Substitutions in a nanobody designed against a DUF3572 domain-containing protein

Target, a DUF3572 domain-containing protein from Pseudomonadota: MRDRDSNEDAEALALRALVWTLVEPDRAMRLLSVTGLEPHDLRARASDPTVLSAALGFLENHEPDLIACAESLGVKPEALVRAHAKLDQGEFEA

Starting nanobody (VHH): QVQLVESGGGLVQPGRSLRLSCAASGYTISGYLMAWYRQAPGKQRELVASIVEETLIYYADSVKGRFTISRDNGKNTVYLQMNSLKPEDTAVYYCNVILDDYWGQGTQVTVSS

Co-folded model of the target and the binder:
């Protein structure tokens, strides 16, 4: 069964994208600068949907990184955008 | 500060297995993004595998299917099970928390006939 919108995949895909971002030090520093996250947030809260969503938002705001990440992970860029949207739905206050 | 001690390395023949251990002190590793890295002579250190909690896991393509990262929070320890070892796996292996500046001595893994 192919399902392009599975919620169960959003956290896993986002973690893969976060690790891809952190592997290269210059990209990791840009992530911290843009998102306002601290190194402790990435170390201790990597499973937190807010941290994972921030990482995808960082990639989404810089299309060359988004495309490069998607290519490295073997997915379409749209999959990263969908994962971002799914993780943001968990932030709804009500 | 976090103190991490790697162990379990050695000299083995191709196709064999090793299990590396990373014992942490100075804080509990529960919830932290823990990673194994390796550095071969003359090469940059590269990430091999990472884990947060028990199920959010990343592997580098070069080790996927052969290496397994796991954790035992009761022992405050992270493991790397390395199966089907190849000569290109020869390196010093390091355990660390992502983005930490401190590195231990690592543990040498040598895969050679």
């Amino acid at each position: 069964m192919r399902d392009r919108d599975s919620n169960e995949d959003a956290e896993a895909l986002a973690l893969r994208a976060l690790v891809w971002t952190l592997v290269e030090p210059d990209r990791a520093m840009r992530l911290l600068s843009v998102t306002g996250l601290e190194p402790h947030d990435l170390r201790a809260r990597a499973s937190d949907p807010t941290v994972l969503s921030a990482a995808l938002g960082f990639l989404e705001n810089h299309e060359p990184d988004l495309i490069a990440c998607a290519e490295s992970l073997g997915v379409k860029p749209e999959a990263l955008v969908r994962a971002h949207a799914k993780l943001d739905q968990g932030e709804f206050e009500a | 500060q976090v103190q991490l001690v790697e162990s379990g390395g050695g000299l083995v023949q191709p196709g064999r297995s090793l299990r590396l251990s990373c014992a942490a002190s100075g804080y509990t590793i529960s919830g932290y993004l823990m990673a194994w890295y390796r550095q071969a002579p003359g090469k940059q250190r590269e990430l091999v595998a990472s884990i947060v909690e028990e199920t959010l896991i990343y592997y580098a393509d070069s080790v996927k299917g052969r290496f397994t990262i796991s954790r035992d929070n009761g022992k405050n320890t992270v493991y790397l099970q390395m199966n089907s070892l190849k000569p290109e796996d020869t390196a010093v292996y390091y355990c660390n928390v992502i983005l930490d500046d401190y590195w231990g001595q690592g543990t040498q893994v040598t895969v050679s006939s």

The site was largely helical, with the target's hydrophobic L15, V19, L22, V23, P39 and L42 lying alongside R16, R43 and the loop residues A46 and S47. The nanobody, numbered sequentially along its chain, met it with all three CDRs and part of the framework. All structures and changes in binding came from computation, not experiment. Each candidate was made from, and compared with, the best design so far, termed the template.

The first candidate carried Y32->S in CDR1, where the tyrosine had rested against the target's R43. The modelled interaction got weaker, and no reliable binding pose emerged. Serine is probably too short to replace a ring lying along an arginine side chain.

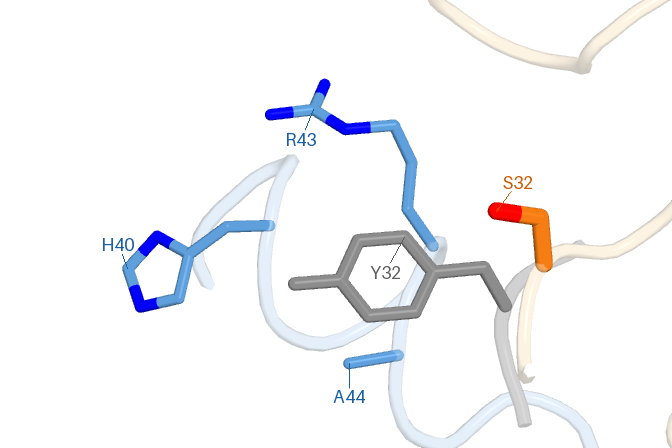
Y32->S near target H40, R43 and A44, with the old side chain in gray, the new one in orange and target residues in blue. Throughout, dashed lines are the polar contacts of just the one model drawn; the description keeps to bonds found in a majority of the models.

In CDR2, L56->P replaced a leucine that contacted the target's L15 and S47. This weakened the modelled interaction and left the nanobody's placement uncertain. Proline has little reach and restricts the backbone, either of which could have disturbed the loop's fit.

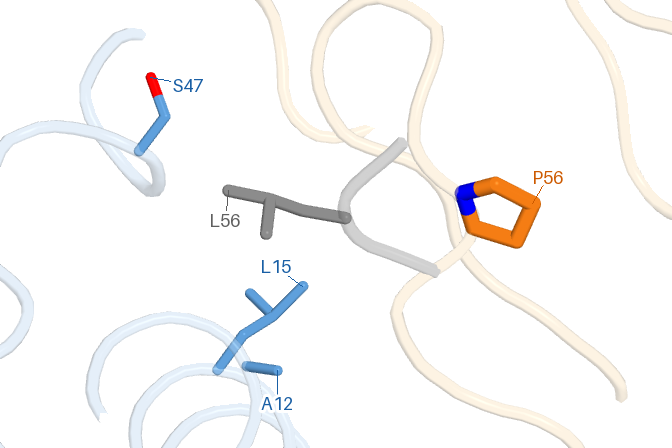
L56->P laid onto the template's pose, with target A12, L15 and S47.

The substitution L99->R altered a CDR3 leucine that nestled against the target's L22, P39 and L42 and made a backbone hydrogen bond to R43. Predicted binding was weaker, with no dependable pose. A long, charged side chain was presumably ill suited to this hydrophobic patch next to an arginine.

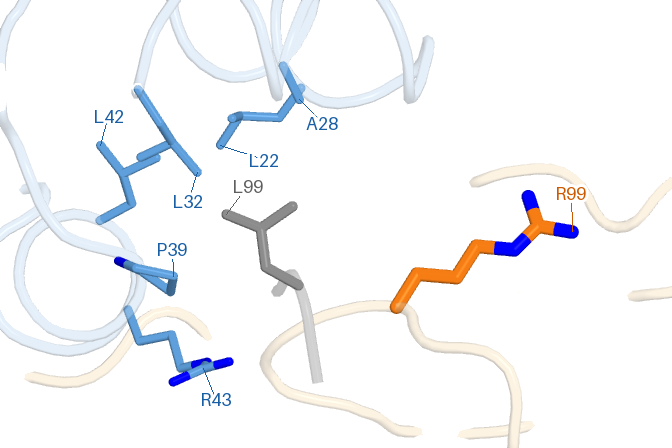
L99->R laid onto the template's pose, with target L22, A28, L32, P39, L42 and R43.

With the starting design still the template, L56->M again changed the leucine facing the target's L15 and S47. The modelled interaction became much stronger, and this candidate became the template. Methionine kept both partners and also reached the target's E11, suggesting that a longer, flexible chain followed the surface better.

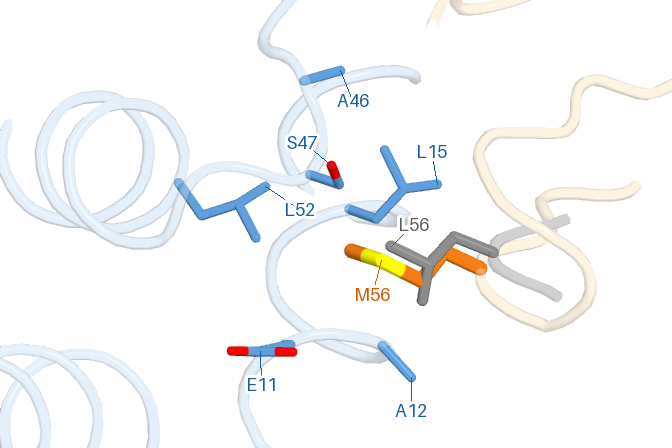
L56->M with target E11, A12, L15, A46, S47 and L52.

Next, M56->W put tryptophan in place of the methionine spanning the target's E11, L15 and S47. A much weaker modelled interaction resulted, and the complex could not be placed with confidence. The broad, rigid ring probably could not settle where a slender chain had fitted.

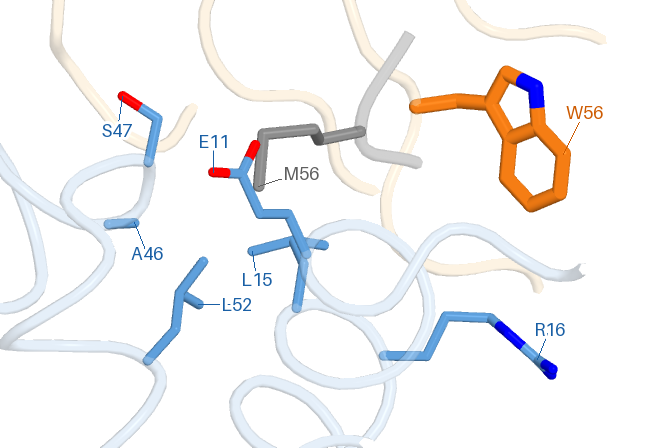
M56->W laid onto the template's pose, with target E11, L15, R16, A46, S47 and L52.

In the current template, CDR3's L99 lay against the target's P39 and L42 and retained its backbone hydrogen bond to R43. With L99->F, the modelled interaction weakened sharply. Phenylalanine kept the contacts with P39 and L42 and added the target's L22, A28 and L32, but the hydrogen bond was gone. Accommodating the ring may have pulled the backbone out of position, a cost the extra packing did not repay.

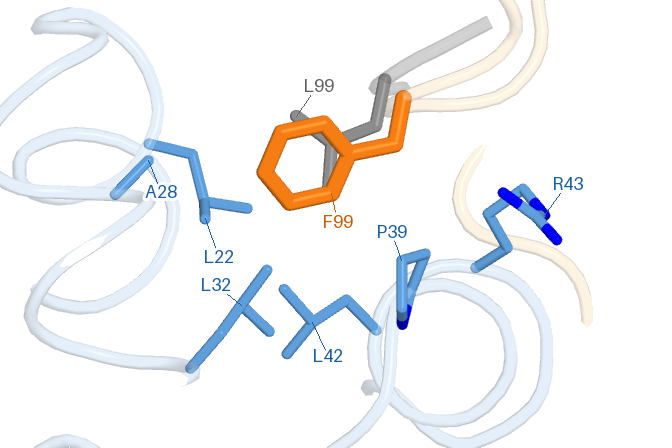
L99->F with target L22, A28, L32, P39, L42 and R43.

The substitution S50->G removed a CDR2 side chain that only grazed the target's V19. The modelled interaction was far weaker, and no convincing pose was found. So light a contact does not explain the loss, although glycine may have loosened the strand supporting CDR2.

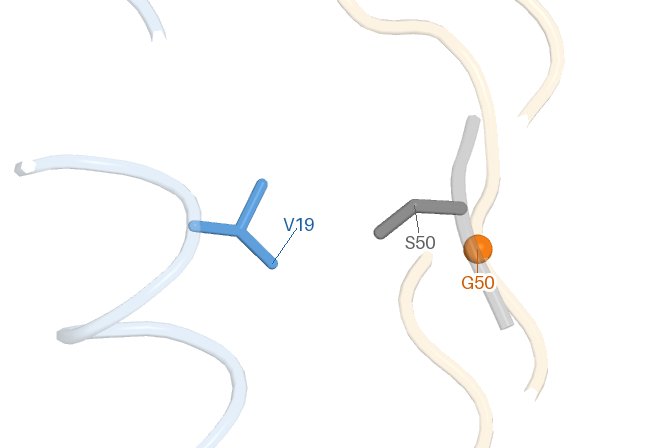
S50->G with target V19.

In CDR3, D101->S exchanged an aspartate that had no consistent contact with the target. The modelled interaction got stronger, and the substitution joined M56 in the template. Serine made no consistent contact either, so any explanation is indirect. Removing a negative charge may have helped the loop's conformation or the approach to an acidic target.

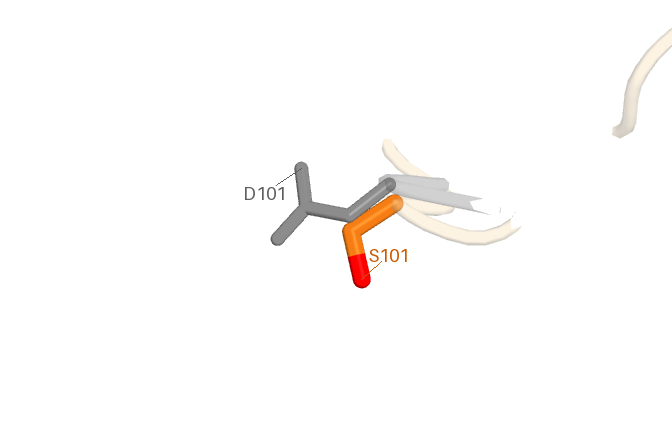
D101->S, with no target residue close enough to be drawn.

Another candidate carried I57->N, at a CDR2 isoleucine that brushed the target's L15 and R16. Predicted binding fell steeply, and the pose became unreliable. The marginal contacts offer little explanation, but the branched, hydrophobic side chain may have held neighbouring M56 and Y58 in place.

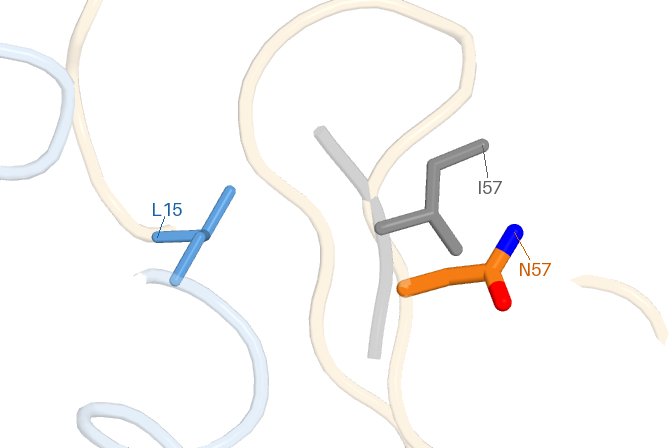
I57->N with target L15.

Y58->N replaced the adjacent tyrosine, whose ring lay across the target's R16, V19 and W20. The modelled interaction got much weaker, with no well-defined arrangement of the two proteins. A small amide probably could not cover a surface formed by an arginine, a valine and a tryptophan.

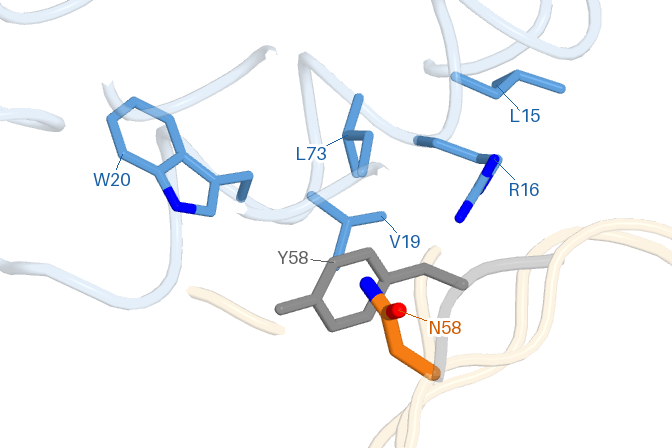
Y58->N with target L15, R16, V19, W20 and L73.

At T55 in CDR2, which had no lasting contact with the target, the substitution was T55->G. This strengthened the modelled interaction and was carried forward with M56 and S101. The glycine only skimmed the target's A12. Elsewhere, the nanobody's L33 gained contact with target V19, while its E53 lost a hydrogen bond and packing with target S47. Glycine's backbone freedom may have let the turn relax and the interface shift.

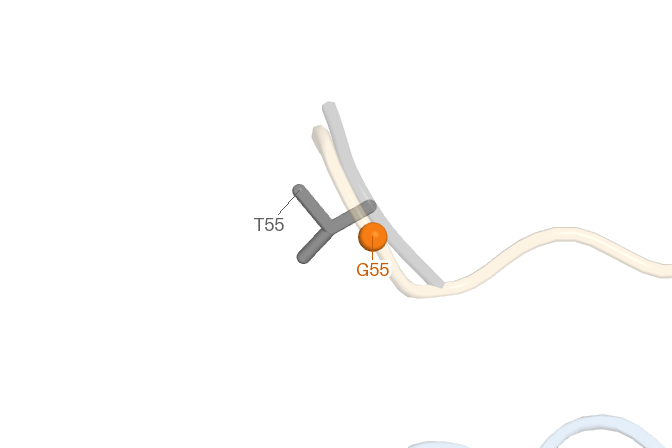
T55->G, with no target residue close enough to be drawn.

Y32->R returned to the CDR1 tyrosine, which now leaned on both R43 and A44 of the target. The modelled interaction was greatly weakened. The new arginine made only glancing contact with R43, and the nanobody's I98 lost its backbone hydrogen bond and packing with R43 while gaining contact with target L22. Loss of the ring, which also occurred with serine, was the likely cause, perhaps compounded by repulsion between the arginines.

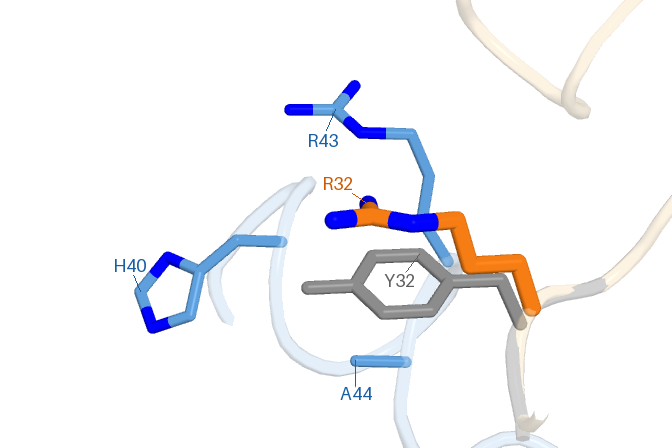
Y32->R with target H40, R43 and A44.

The neighbouring L33 contacted the target's L15, V19 and A46 and shared a backbone-to-backbone hydrogen bond with R43. After L33->D, the modelled interaction was much weaker and no trustworthy pose remained. Burying a carboxylate among these nonpolar side chains was probably too costly.

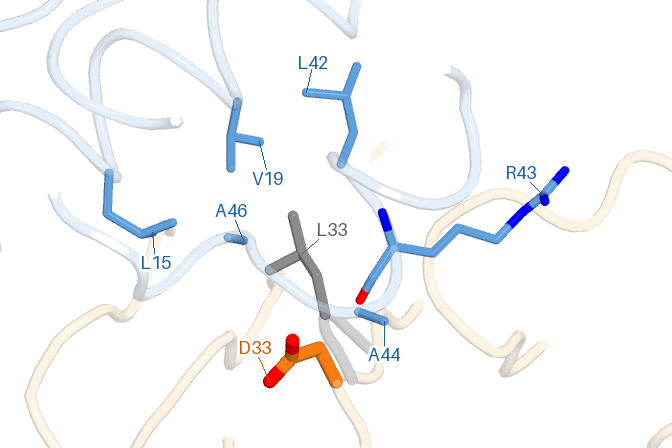
L33->D laid onto the template's pose, with target L15, V19, L42, R43, A44 and A46.

Y58->L placed an aliphatic residue where the CDR2 tyrosine covered the target's R16, V19 and W20. The result was a large weakening of the modelled interaction. Leucine held on to V19 and W20 but not R16. The nanobody's Y32, S50 and V52 lost contact with target A44, V19 and S47, respectively, while I98 and L99 gained contact with target L22. Together with the asparagine result, this suggested that the ring's breadth mattered and hydrophobicity alone was insufficient.

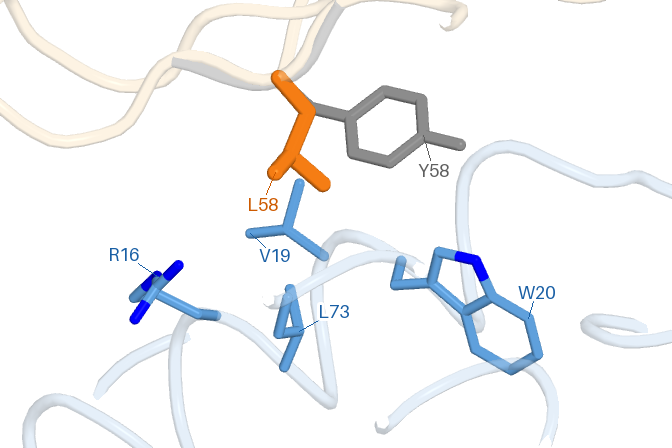
Y58->L with target R16, V19, W20 and L73, the template laid onto the new pose.

V52->Y enlarged a CDR2 valine seated against the target's L15 and S47. The modelled interaction became far weaker. Despite its size, tyrosine made only faint contact with either residue, and the nanobody's S50 lost target V19 while L99 picked up target L22. The ring probably did not fit the space and shifted the nanobody.

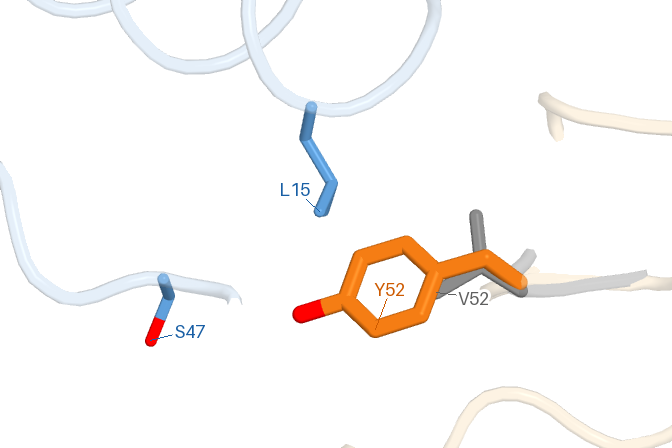
V52->Y with target L15 and S47, the template laid onto the new pose.

G55->F added a ring at the CDR2 glycine that lightly touched the target's A12. This made the modelled interaction much weaker. Phenylalanine pressed against A12, but the nanobody's I98, over in CDR3, lost its backbone hydrogen bond to target R43. Since glycine had also outperformed threonine, the turn seemed to benefit more from flexibility or small size than from added contact.

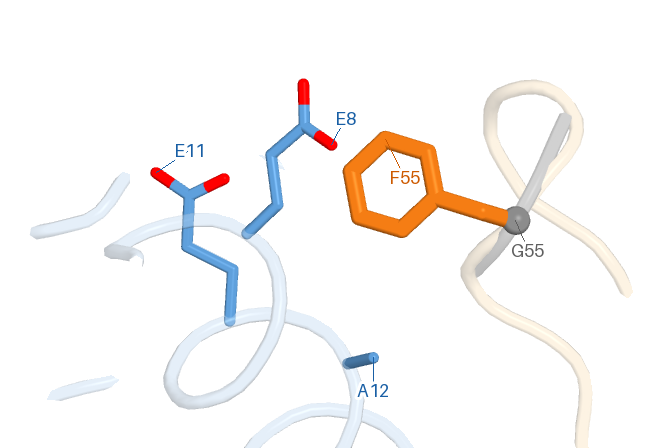
G55->F with target E8, E11 and A12.

The best design overall carried T55->G, L56->M and D101->S. Its modelled interaction was much stronger than that of the starting nanobody, and its interface was predicted with confidence.

Final nanobody: QVQLVESGGGLVQPGRSLRLSCAASGYTISGYLMAWYRQAPGKQRELVASIVEEGMIYYADSVKGRFTISRDNGKNTVYLQMNSLKPEDTAVYYCNVILDSYWGQGTQVTVSS

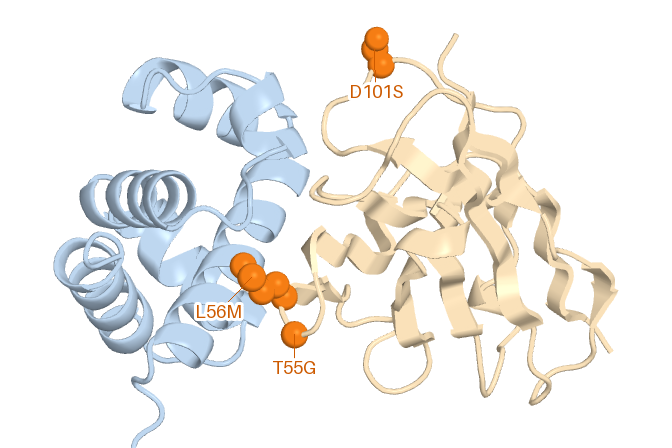
The whole final complex, with the target in pale blue, the nanobody in pale orange and side chains that differ from the start as orange spheres.

The predictions favored a binder that covered the target's L15 and V19 with well-fitted nonpolar side chains: leucine at nanobody position 33, a compact valine at 52 and a flexible methionine at 56 that extended to target E11. Framework L47 also covered target V19 and V23, but was never varied. Tyrosine was preferred at 58, across target R16, V19 and W20, and at 32, against target R43 and A44. Leucine suited position 99, beside target P39 and L42, and the nanobody's L33, I98 and L99 all made backbone hydrogen bonds to R43. Around these contacts, the predictions favored glycine at 55, serine over aspartate at 101, and retention of S50 and I57. They disfavored charges at 32, 33 and 99, aromatic rings at 52, 55, 56 and 99, proline at 56, and smaller replacements for either tyrosine. Added contact was not enough to strengthen predicted binding when a backbone hydrogen bond to the target's R43 was lost with it.